The site considered here, on the 50S ribosomal protein L30e from the TACK group, poses a mixed chemical problem. One target loop places positively charged arginine and lysine directly beside a proline and a pair of phenylalanines, so a binder must cover a greasy surface while accommodating the polar groups around it. All structures and binding outcomes described here are computed rather than measured.

Target sequence: MEDEVRLAYSSGKVIIGYRKAVKYLKTGKEKPKAIVIAENMPSHMRDMILYLAKMSNVPVIKYPGKSIDLGRAVRKPFFVSTIVIIDPGESRILELAEQKEGS

Starting design, a 79-residue minibinder: NEEDEELEYEFTDEQLRAIYAVMADFQARQGPEGAAALDGGGPGERARRARRRYFRMLRERLSDEDYRVTSRYLMRLAQ

Structure prediction before any mutation:
Amino acid sequence: MEDEVRLAYSSGKVIIGYRKAVKYLKTGKEKPKAIVIAENMPSHMRDMILYLAKMSNVPVIKYPGKSIDLGRAVRKPFFVSTIVIIDPGESRILELAEQKEGS
Amino acid sequence: NEEDEELEYEFTDEQLRAIYAVMADFQARQGPEGAAALDGGGPGERARRARRRYFRMLRERLSDEDYRVTSRYLMRLAQ
Repeated sequence: MEDEVRLAYSSGKVIIGYRKAVKYLKTGKEKPKAIVIAENMPSHMRDMILYLAKMSNVPVIKYPGKSIDLGRAVRKPFFVSTIVIIDPGESRILELAEQKEGS
Repeated sequence: NEEDEELEYEFTDEQLRAIYAVMADFQARQGPEGAAALDGGGPGERARRARRRYFRMLRERLSDEDYRVTSRYLMRLAQ
């Protein structure tokens, strides 16, 4: 999963961070393809993302790692709990969402 | 700057190794709520205290130059 997230970042188009993700989802711009969330996301933040994703019919992918691990995947010097996938590029990140029964 | 969806600075592997060590210690001390406060999770005073604590830890553990680069990057990201 780490490599697919990194490839989506490098070859596609993503939004990194909880605040930016919430703002993007509320504006109703281009519908994202998926949203990746970290394991250690506090419940109130996770519930907000799940609510917004459900309202926009966007699949949610649970990343098998903590927010430090997502930050490392995209080589950023901050914690990352949320990544919005606009364009997966060359990554197979969306295949992981479709393997789940909620895609 | 908001029109740049990502900052263009590329951290070196050595810089990131040092920063991730600080992040790991921060998360160990503050838990997932502390890490989340730095991801824009909580409004108000809790988020501001978490940010001040993180910057203090970075300043204590990074070289002066790496701290300046990292803190400048993080402050621009918060805009």

At the outset, the binder's first helix lies along the target's R75–F79 loop, its second helix reaches target N40, P42 and M45, and its fourth meets target P77 and F78. Mutations always refer to the binder, and each mutant is compared with the current lead, initially the starting design.

## Mutant 1

N1S/D39E is expected to enhance affinity and becomes the current lead. Binder loop residue D39 hydrogen-bonds to the backbone of target Y18 and S81, and to the S81 side chain. Glutamate keeps these bonds and adds packing against Y18, plausibly through its extra methylene. Position 1 makes no lasting contact, so D39E is the likelier contributor, although it is not tested alone.

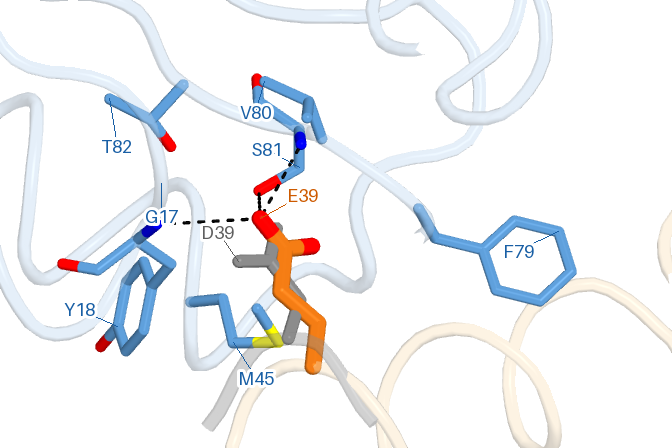
D39E near target Y18, V80 and S81, with the old side chain gray, the new one orange and target residues blue. Dashes in these pictures mark polar contacts in a single prediction; the text follows the consensus of the predictions, so the two can differ.

## Mutant 2

With L38G/Y73L, predicted affinity falls sharply. Glycine removes the second helix's leucine contact with target F79 and may also loosen that helix. In the fourth helix, leucine still meets target P77 and F78, but without tyrosine's broad ring. Either loss could weaken the hydrophobic cover over the target loop.

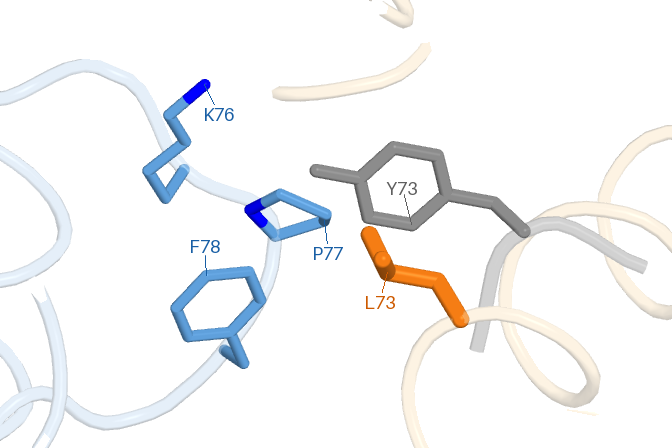
Y73L beside target K76, P77 and F78.

## Mutant 3

Y20F/M23E/Y73F is predicted to bind far worse, and no reliable complex emerges. In the current lead, Y20 rests against target R72 and hydrogen-bonds to the K76 backbone, while M23 nestles among target I68, P77, F78 and F79. Phenylalanine lacks the hydroxyl for that bond, and glutamate would bring charge into a nonpolar hollow. Both are plausible penalties, inseparable here from Y73F.

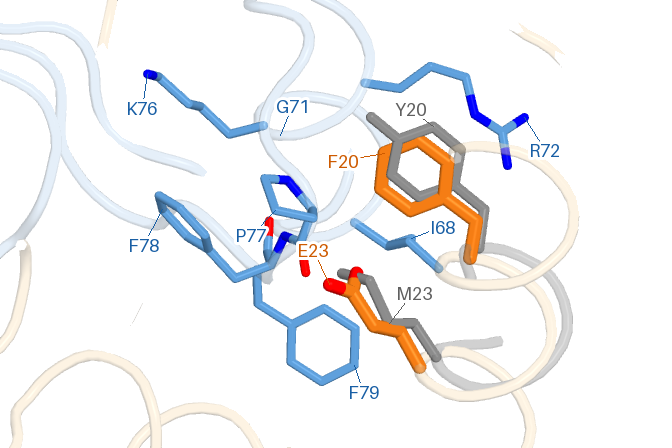
Y20F and M23E with target I68, R72 and K76–F79.

## Mutant 4

Computed binding goes down steeply for M23F/E39Q, whose placement on the target is uncertain. A rigid ring may not fit where flexible methionine does. Glutamine, meanwhile, gives up the negative charge that probably strengthens E39's hydrogen bonds to the backbone of target Y18 and S81.

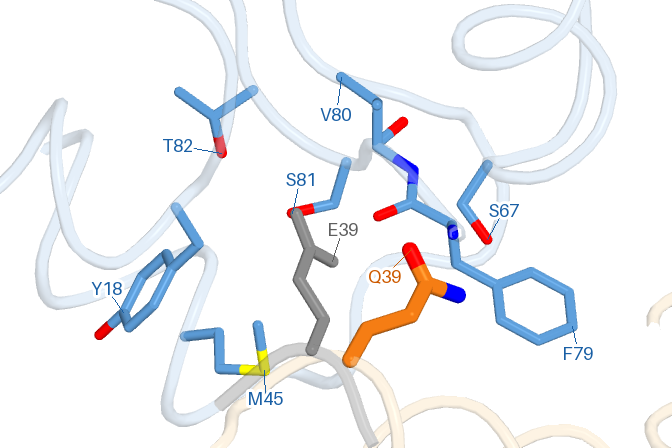
E39Q, laid onto the earlier design's pose, near target Y18, V80 and S81.

## Mutant 5

D13Q/I19F is expected to reduce affinity greatly. Neutral glutamine forfeits the first helix's salt bridge with target R75. Phenylalanine at 19 still touches target P77, but binder L16 loses its own contact there, suggesting that the larger ring disturbs neighboring packing.

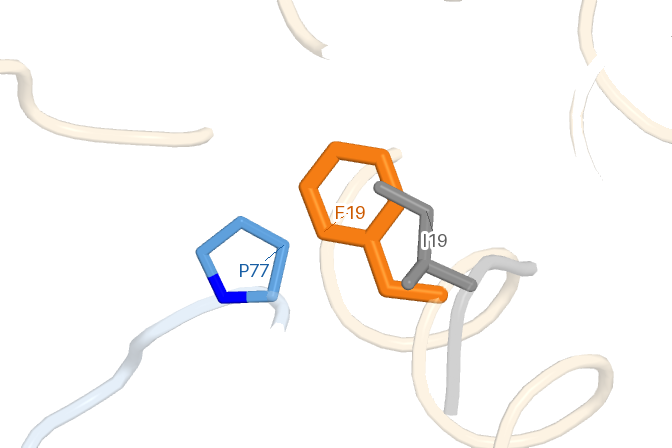
I19F against target P77.

## Mutant 6

For M23V/L38Y/E39N, predicted affinity decreases markedly, and the model offers no trustworthy binding arrangement. Valine may be too short to fill the hollow beside target I68, tyrosine adds bulk where leucine meets target F79, and asparagine lacks glutamate's charge and reach. Their separate effects cannot be resolved.

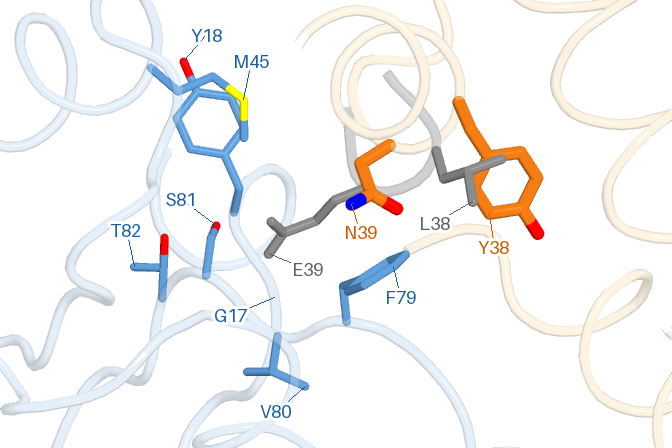
E39N and L38Y near target Y18, F79, V80 and S81.

## Mutant 7

D13V/M23Q/L74F is predicted to bind much worse. Valine removes the salt bridge to target R75. Glutamine at 23 retains contact with target I68 and F79 and hydrogen-bonds to the P77 backbone, but no longer packs against P77 or F78, probably a poor exchange in nonpolar surroundings. Binder position 74 touches target F78 with either side chain.

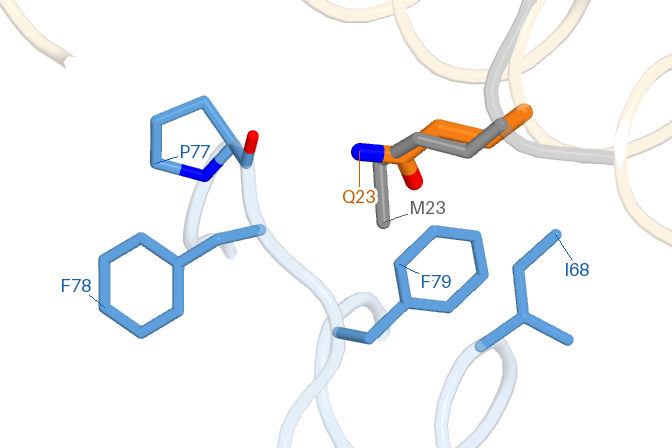
M23Q among target I68, P77, F78 and F79.

## Mutant 8

M23F/E39D sends computed binding far down, leaving no dependable picture of the complex. Aspartate at 39 merely restores the starting residue, which forms the hydrogen bonds to target Y18 and S81 in that design. Suspicion therefore falls mainly on phenylalanine at 23, shared with mutant 4 and perhaps too bulky for its hollow.

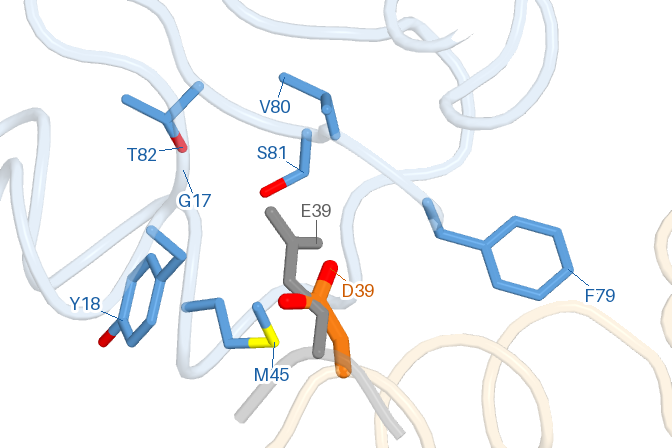
E39D, superposed on the earlier design's pose, beside target Y18, V80 and S81.

## Mutant 9

Predicted affinity rises with G40P/D64P, which takes over as the current lead. Binder G40 only grazes target R19, whereas proline packs against target F78. The neighboring binder loop also engages R19, through a backbone hydrogen bond from G41 and packing by P43, while E39 trades its packing on target Y18 for F79. Proline may stiffen this glycine-rich loop in a useful shape. Position 64 has no stable target contact, though an indirect contribution is possible.

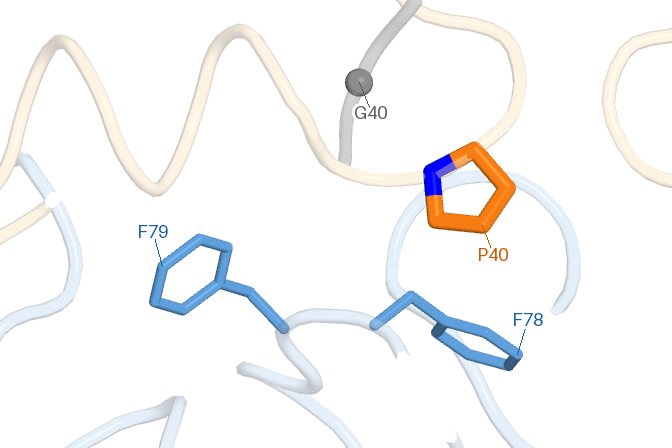
G40P beside target F78 and F79, with the old binder laid onto the new pose.

## Mutant 10

E6D/P43H leaves predicted affinity essentially unchanged, and the current lead stays. Neither acid at binder position 6 holds a contact with the target. Histidine at 43 only brushes target R19, where proline packs against it, suggesting that this particular contact contributes little.

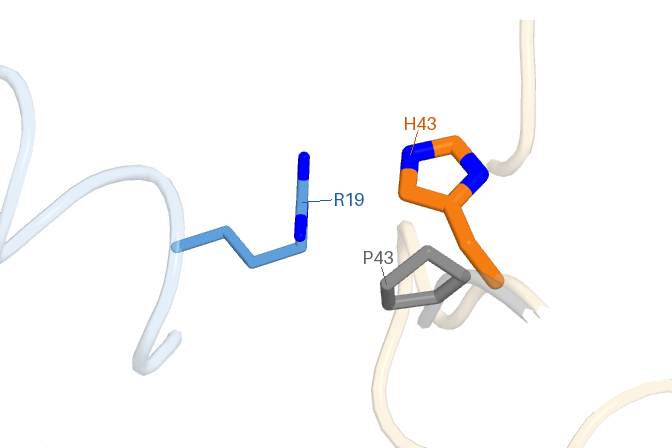
P43H next to target R19.

## Mutant 11

Computed binding holds level for E6D/A28R, which is not retained. This time binder D6 forms a salt bridge with target K20, while position 28 stays clear of the target. The bridge is absent from mutant 10, so it may be a fleeting pairing from a mobile tail.

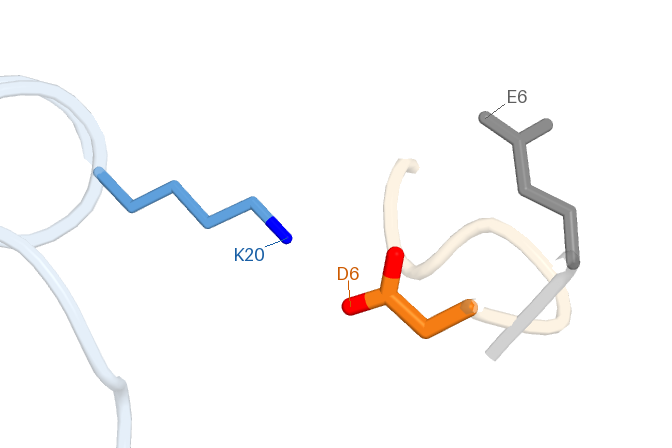
E6D with target K20.

## Mutant 12

E6D/F26Y/G42M is predicted to bind better and is adopted as the current lead. Tyrosine preserves the first helix's aromatic contact with target F79. In the binder loop, methionine packs against target R19, which glycine scarcely reaches, and arginine's hydrocarbon stem is a reasonable partner for it. D6 makes no persistent contact and accompanies no gain in mutants 10 and 11, so the benefit probably comes from G42M, F26Y or both.

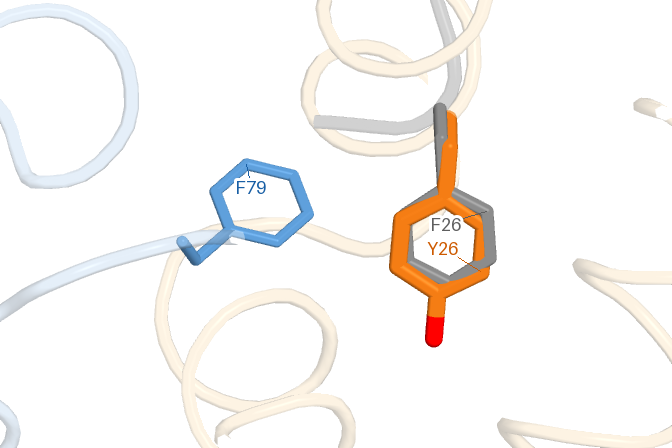
F26Y against target F79.

## Mutant 13

Predicted affinity decreases with L16V/M23L. The shorter valine loses the packing of binder L16 against target R75 and P77. Leucine at 23 still meets target I68, F78 and F79 but misses P77. The binder's D13 salt bridge and M42 contact with target R19 also disappear, so even these conservative hydrophobic mutations seem to unsettle the fit.

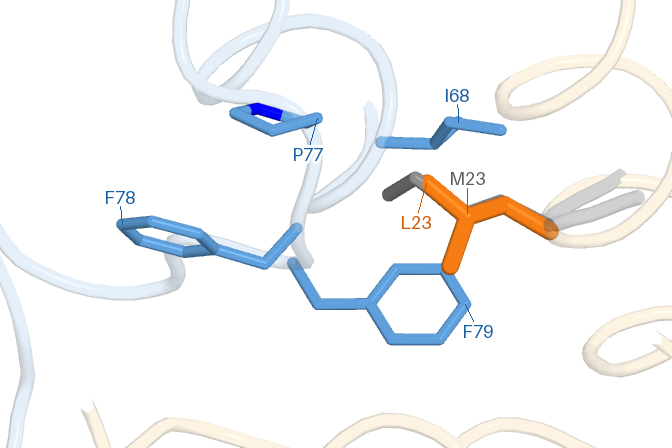
M23L with target I68, P77, F78 and F79.

## Mutant 14

Y20Q/A35T/L77M is expected to reduce affinity. Glutamine at 20 touches target I68 and R72 but loses tyrosine's hydrogen bond to the K76 backbone. Binder positions 35 and 77 keep their contacts with target F79 and F78, respectively. New hydrogen bonds from binder Y54 and Y73 apparently do not compensate, and the missing tyrosine is a plausible, unproven cause.

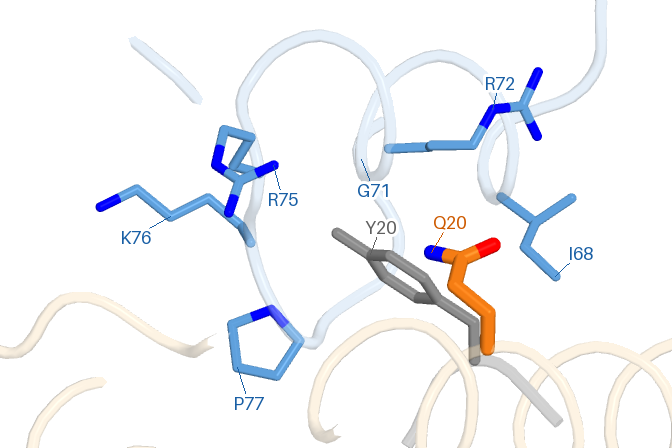
Y20Q near target I68, R72 and K76.

## Mutant 15

E3S/E10H is predicted to bind about as well as the current lead, which is kept. Both mutations lie in the binder's N-terminal tail, where neither glutamate has a regular target partner. Serine just skims target Y9 and histidine gains no contact, consistent with a peripheral role for both positions.

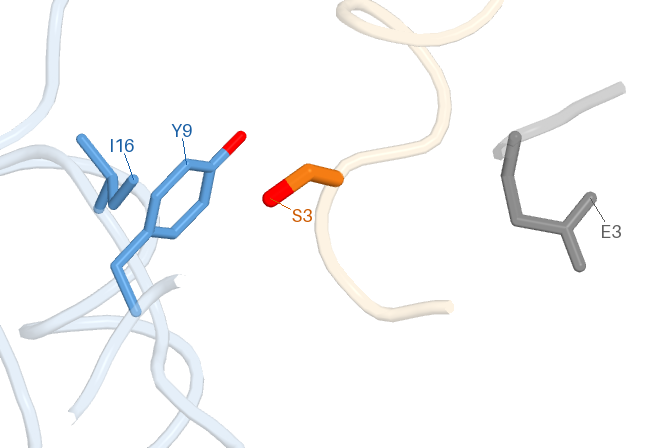
E3S near target Y9 and I16, with the old binder superposed on the new pose.

## Mutant 16

With D25E/A35P, predicted affinity shows no clear change, so the current lead stands. Binder position 25 remains off the interface, and proline at 35 packs against target F79 as alanine does. Binder Q27 and P32 both lose contact with target N40, hinting that this edge of the site is forgiving.

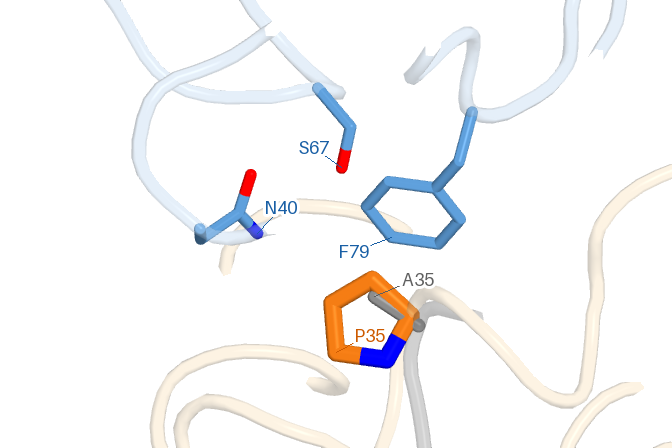
A35P with target N40, S67 and F79.

## Mutant 17

Computed binding goes down for I19P/A24N. Proline at 19 gives up most of isoleucine's packing against target P77 and, lacking a backbone NH, may distort the first helix. Position 24 is only marginally in contact with target I68 either way, making I19P the more probable cause.

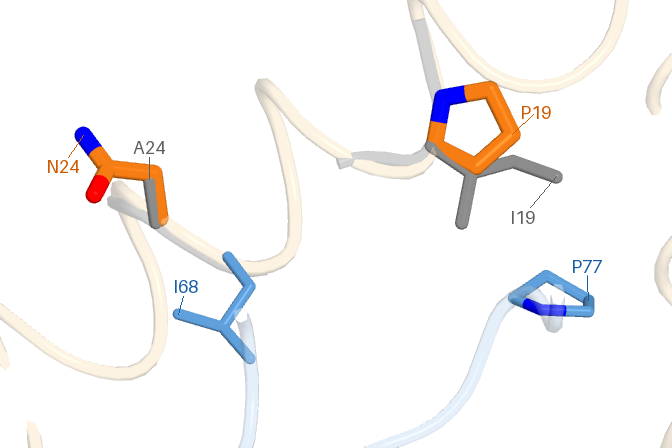
I19P and A24N near target P77 and I68.

## What the target asks of a binder

The best design overall is mutant 12, which carries N1S/E6D/F26Y/D39E/G40P/G42M/D64P. It is predicted to bind far better than the starting design, and its interface is modelled with confidence.

Its sequence: SEEDEDLEYEFTDEQLRAIYAVMADYQARQGPEGAAALEPGMPGERARRARRRYFRMLRERLSPEDYRVTSRYLMRLAQ

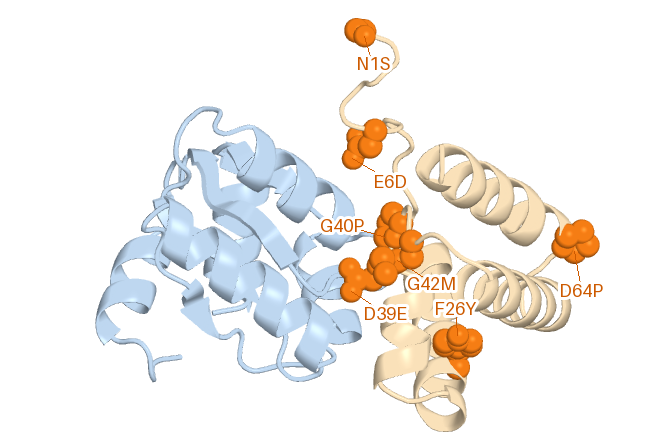
The final complex, with the target pale blue, the binder pale orange and side chains that differ from the start as orange spheres.

The predictions favor close nonpolar packing around target P77, F78 and F79. Methionine at binder position 23 touches all of them as well as target I68. It is supported by L16 and I19 on P77, an aromatic residue at 26 and L38 on F79, and Y73, L74 and L77 on F78. Around this core, the favored polar partners are aspartate at 13 for target R75, tyrosine at 20 for the target K76 backbone, and an acid at 39, preferably glutamate, for target Y18 and S81. Proline at 40 and methionine at 42 extend the binder's packing to target F78 and R19.

The predictions argue against replacing M23, shortening L16 or L38, putting phenylalanine or proline at 19, neutralizing 13 or 39, and removing Y20. Because every mutant combines mutations, these individual preferences remain inferences. The tested tail positions, along with 25, 28 and 43, appear to offer more freedom.